# Side-chain edits to a minibinder against an EscE/YscE/SsaE co-chaperone

The target was an EscE/YscE/SsaE family type III secretion system needle protein co-chaperone from Gammaproteobacteria.

Target sequence: MARTERSFTSEIPDMTDVNDEPWFSTQQQLIDDERGVERDALLQKLADSARSVKRQMDAGVTPGEFARLDKLRLGLEAATDVVASVWRRHHPA

Starting binder sequence: SIIKKIIYLFIPFLLQMGVSLSKLLKLKEALEKILSSKKYKTKEKMVKAILKSFKKILGEDSELSEKEIKDTKNLVDRYFKELNQ

All complexes described here were modeled, and all binding outcomes were predicted from them rather than measured.

## 1. I3V and F13L

The design carrying I3V and F13L was predicted to outperform the starting binder and became the incumbent. Binder position 3, in helix 1, made no persistent contact with either side chain. Binder F13 had rested against target F24, a contact that leucine gave up. The contacts did not explain the gain, and neither edit could be credited alone.

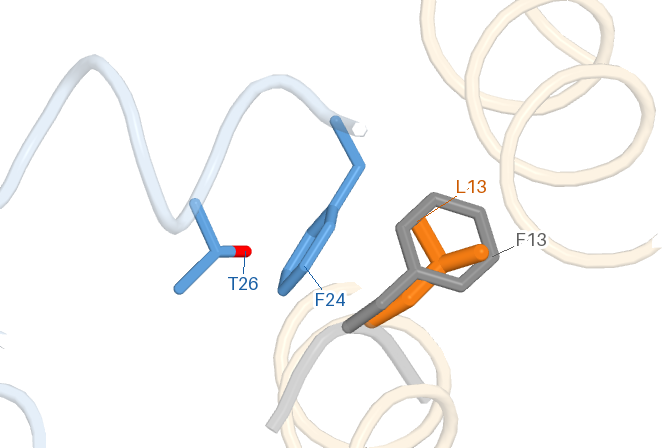
F13L near target F24 and T26, with the old side chain in gray, the new one in orange and target residues in blue. Each close-up shows one of several predicted models, with close polar atoms joined by dashes; a bond that most other predictions lack is treated as absent in the text.

## 2. K4M and Y8E

Judged against the incumbent, the predicted hold of the K4M and Y8E design was far looser. Binder K4 had made no steady contact, whereas Y8 had lain over target G75 and A78, and the edited binder could not be placed reliably. Such small residues leave a flat, nonpolar patch on a helix, which probably suited a ring better than a charged glutamate.

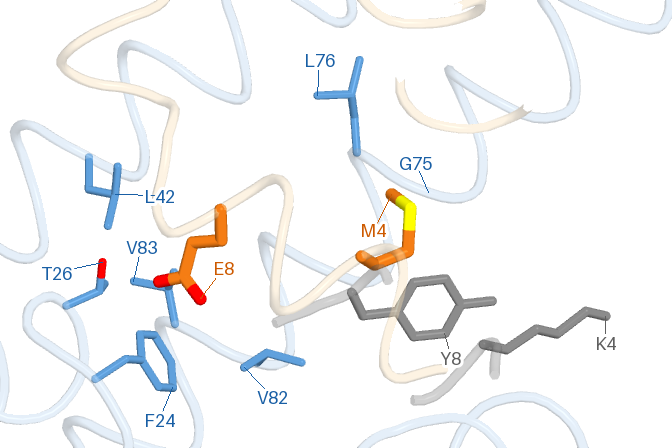
Y8E and K4M superimposed on the incumbent's pose, with target residues including G75, L76 and V82.

## 3. L25R and R78T

In terms of predicted binding, L25R with R78T was a large step backward. In binder helix 2, L25 had leaned against target R68 and L72; arginine instead put a positive charge beside R68, a likely source of repulsion. In helix 4, position 78 exchanged target W23 for P13. The binder also shifted, and its L9 lost target W23.

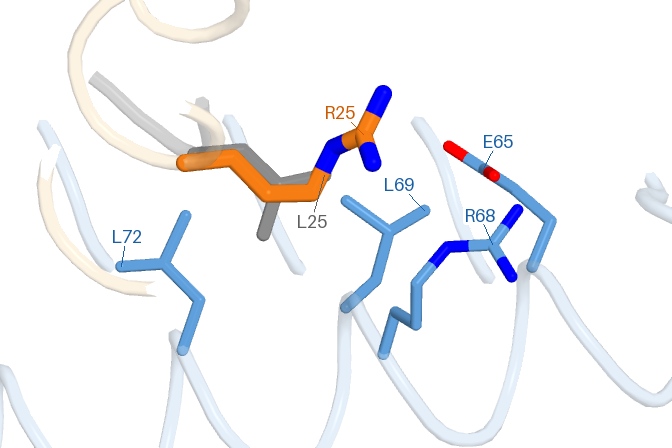
L25R among target E65, R68, L69 and L72.

## 4. L15F and L25S

The edits L15F and L25S made the computed hold on the target far looser. Binder L15 had sat against target K45 and L46, and binder L25 against target R68 and L72. No dependable arrangement emerged afterward. Phenylalanine may have been too bulky for the first site, or serine too small and polar for the second.

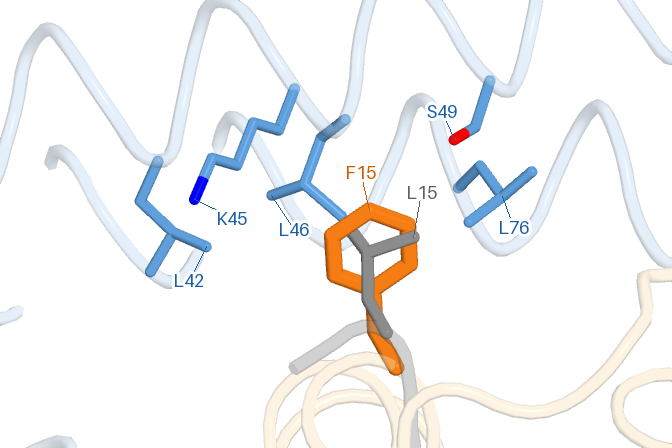
L15F among target L42, K45, L46, S49 and L76.

## 5. K4R and E32D

The K4R and E32D design kept roughly the same predicted affinity, and the incumbent stayed. Binder position 4 remained unengaged, while the shorter aspartate at 32 lost the salt bridge to target K71. Helix 1 also lost contacts with target P13, L42 and A79. The salt bridge therefore appeared dispensable, at least in this setting.

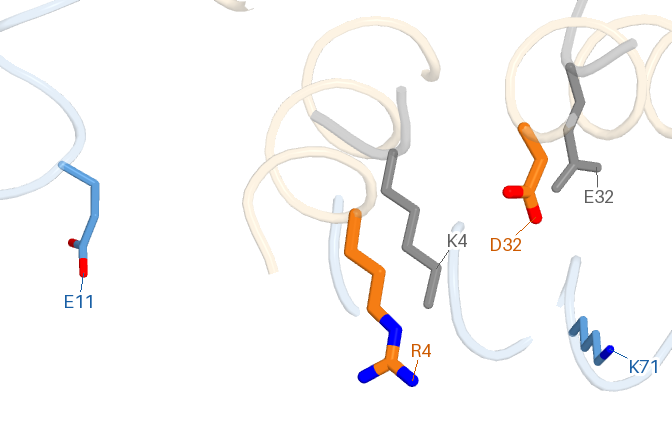
E32D and K4R with target K71 and E11.

## 6. S1Y and K4Q

With S1Y and K4Q, the binder was predicted to underperform the incumbent. Neither position 1, in the terminal loop, nor position 4, in helix 1, touched the target consistently before or after. The contacts offered no reason for the loss.

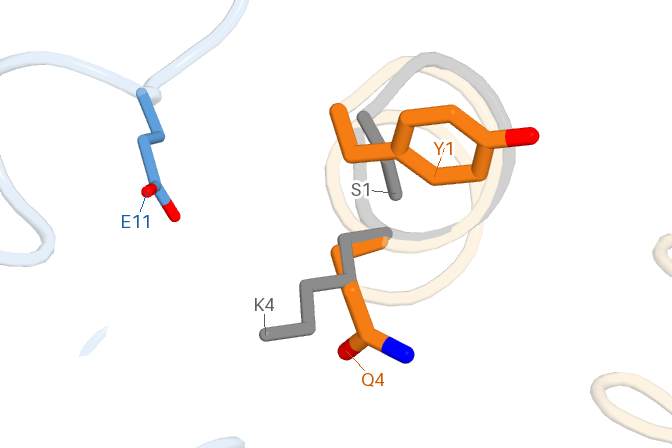
S1Y and K4Q with target E11.

## 7. L15Y and L21Q

Compared with the incumbent, the L15Y and L21Q design had a much looser modeled hold. Binder Y15 retained target K45 and L46 and added S49. In helix 2, Q21 kept leucine's contacts with target S52 and V53, adding hydrogen bonds to S52 and the V53 backbone. Elsewhere, binder I11 gained target L76, while binder L9 and Q16 lost target F24 and L42, respectively. The new bonds may not have repaid the cost of burying polar groups, or the ring may have disturbed the seating of helix 1.

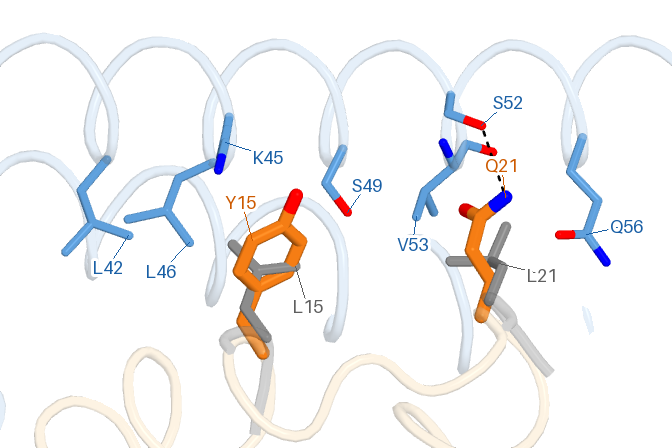
L21Q and L15Y with target residues including K45, L46, S49, S52 and V53.

## 8. L9Y and L15E

For predicted binding, L9Y with L15E was a major setback. Binder L9 had nestled among target P13, W23 and F24, and binder L15 against target K45 and L46. The new complex was too uncertain to interpret. Tyrosine may have crowded the aromatic loop, and glutamate, although complementary in charge to K45, would be a poor neighbor for the nonpolar L46.

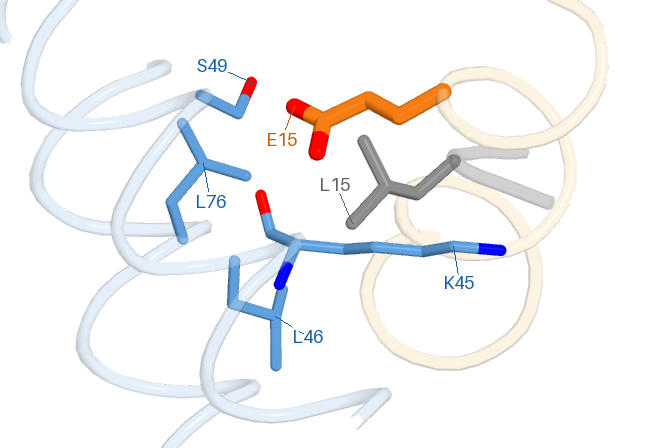
L15E superimposed on the incumbent's pose, with target K45, L46, S49 and L76.

## 9. L21P and R78K

Introducing L21P and R78K loosened the predicted hold. Binder P21 still reached target S52 but no longer V53, while K78 touched target W23 as arginine had. Binder L25 gained target L69, but binder P12 and Q16 lost target A79 and L42, respectively. Proline's short reach and constrained backbone made it the likelier cause, although it was not tried alone.

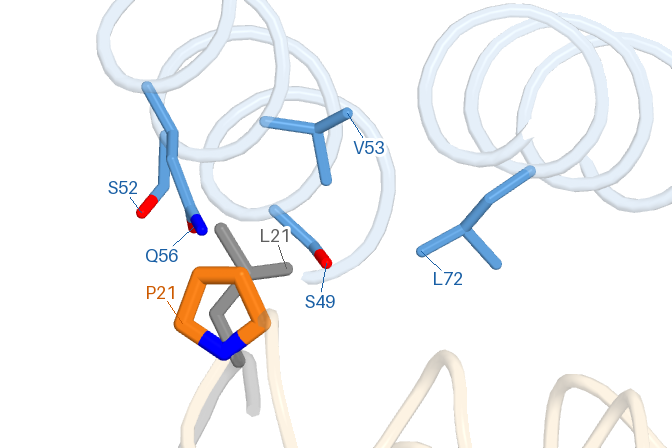
L21P with target S49, S52, V53, Q56 and L72.

## 10. K4R and L15F

The K4R and L15F design lost a great deal of predicted affinity. Binder R4, at a previously unengaged position, formed a salt bridge with target E11, and F15 added target S49 to K45 and L46. However, binder L9 and L75 both lost target F24. Since K4R had been tolerated in design 5, suspicion fell on the ring at 15, which may have levered the binder away from the target's loop.

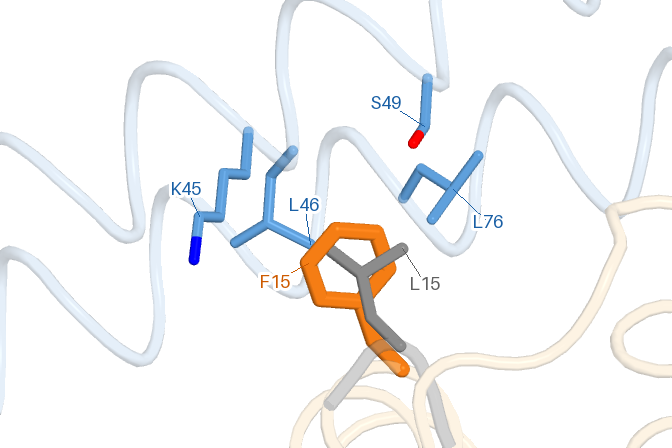
L15F beside target K45, L46, S49 and L76.

## 11. I11Y and L15Y

Assessed together, I11Y and L15Y gave a binder predicted to fall far short of the incumbent. Binder I11 had fitted against target G75 and A79, and binder L15 against target K45 and L46. With both tyrosines, no trustworthy placement was found. This closely fitted face of helix 1 plausibly lacked room for large, polar-tipped rings.

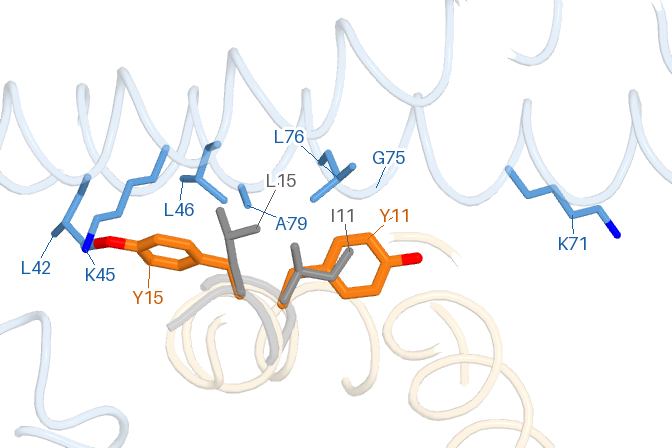
I11Y and L15Y with target residues including K45, L46, G75 and A79.

## 12. Y8F and L75Y

Relative to the incumbent, the Y8F and L75Y design had a looser predicted hold. Binder F8 still covered target G75 and A78, and binder Y75, in helix 4, still met target F24. Binder K70 gained contact with target W23, and binder D71 a hydrogen bond to target T26. Against this, binder L9 lost target W23 and F24, and binder N74 lost its hydrogen bond to the W23 backbone. A poorer fit around this loop was a possible cause, though the edits could not be separated.

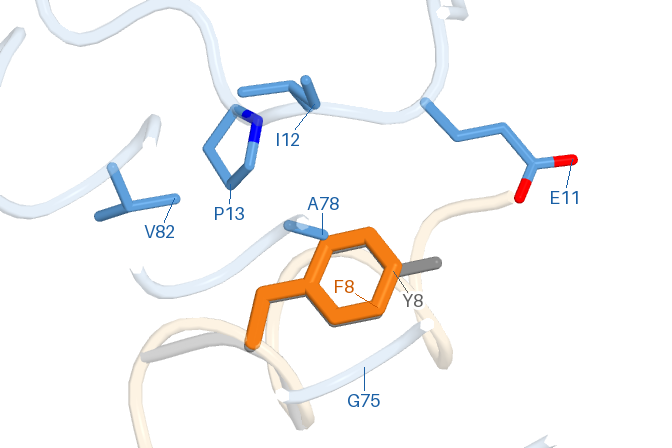
Y8F with target residues including P13, G75, A78 and V82.

## 13. K5E and L24I

In computed binding, K5E with L24I was a long step backward. Binder position 5 left target P13 for a salt bridge with target R89, and binder position 24 lost target L72. The binder moved: its Y8 and L9 reached target V82 and its F10 reached target F24, while its L21 left target S52 and V53. The new contacts apparently did not compensate for the loosening of helix 2.

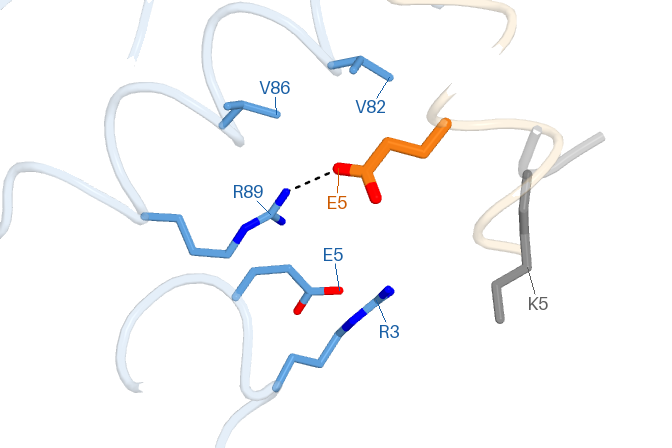
K5E with target residues including V82, V86 and R89, the old binder superimposed on the new pose.

## 14. S1G and E29K

The effect of S1G and E29K was a far looser predicted hold. Binder position 1 remained unengaged. Binder E29, in helix 2, had formed a salt bridge with target R68, whereas lysine found no stable partner. Binder L9 and L21 also lost target F24 and S52, respectively. As in design 3, the result suggested that positive charge was unwelcome opposite R68.

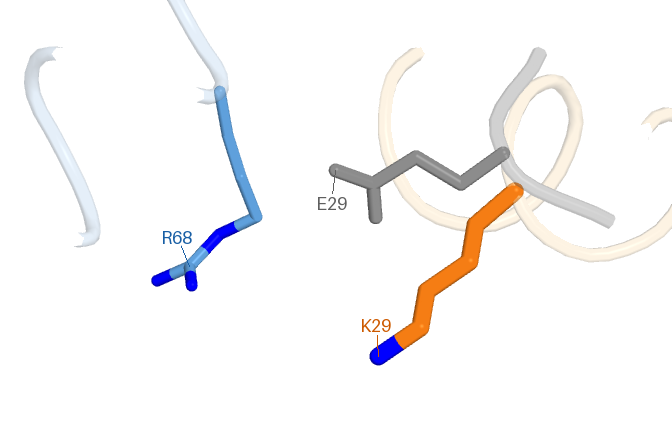
E29K with target R68.

## 15. P12I and K28T

The P12I and K28T design gained predicted affinity and became the incumbent. Binder P12 had touched target L42 and A79; isoleucine spanned target F24, T26, A79, V82 and V83. Binder K28 had lain against target L72 and near the like charge of target K71, whereas neutral threonine only grazed L72. Binder R78 gained a salt bridge to target D20 and a hydrogen bond to the target E21 backbone, while binder N74 lost target W23. Fuller nonpolar packing, a more regular helix and relief of repulsion could each have contributed.

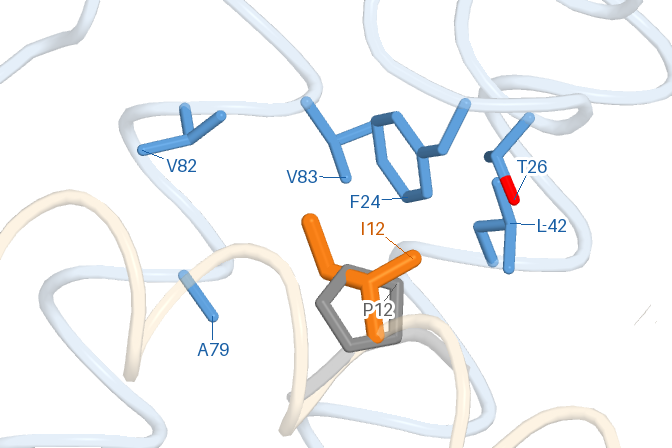
P12I among target F24, T26, L42, A79, V82 and V83.

## 16. L21I and R78K

The design with L21I and R78K was predicted to perform like the incumbent and was not retained. Binder I21 kept target V53 and exchanged S52 and Q56 for S49. Binder K78 kept target W23 but lost the bonds to D20 and E21. Meanwhile, binder L13 gained target F24 and binder N74 recovered target W23, perhaps offsetting those losses. Tolerance of R78K here supported the suspicion of proline in design 9.

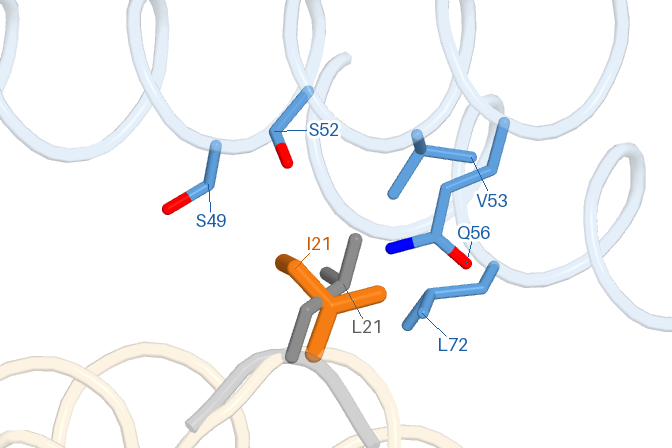
L21I with target S49, S52, V53, Q56 and L72.

## The final design and the target's preferences

Design 15 was the best overall. It carried I3V, P12I, F13L and K28T, had a confidently modeled interface, and was predicted to bind far better than the starting binder.

Final binder sequence: SIVKKIIYLFIILLLQMGVSLSKLLKLTEALEKILSSKKYKTKEKMVKAILKSFKKILGEDSELSEKEIKDTKNLVDRYFKELNQ

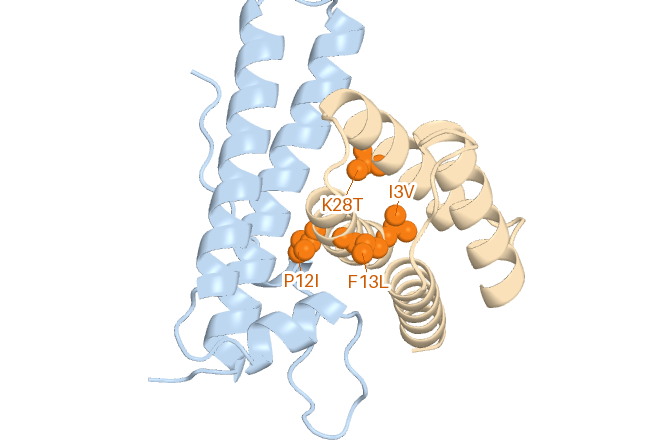
The final complex, with the target in pale blue, the binder in pale orange and side chains that differ from the start as orange spheres.

Because edits came in pairs, preferences at single positions remained inferences. The predictions favored a largely nonpolar face on binder helix 1: Y8 and I11 over the target's small G75, A78 and A79, L9 against its W23 and F24 loop, and I12 linking that loop to its V82 and V83. They favored leucine at binder position 15, where every design with an aromatic or acidic replacement fared far worse.

On binder helix 2, they favored leucine or isoleucine at 21, leucines at 24 and 25 against target L72, and an acid at 29 opposite target R68. In helix 4, binder L75 and R78 lay against the aromatic loop. Binder Q16 and D71 supplied hydrogen bonds, to target T26 and Q29 and to target S25 respectively, but were never edited.

The predictions disfavored designs with positive charge facing target R68, acids at binder positions 5 or 8, or tyrosine at binder positions 9, 11 or 75. An added hydrogen bond or salt bridge did not rescue designs that lost nonpolar contacts elsewhere.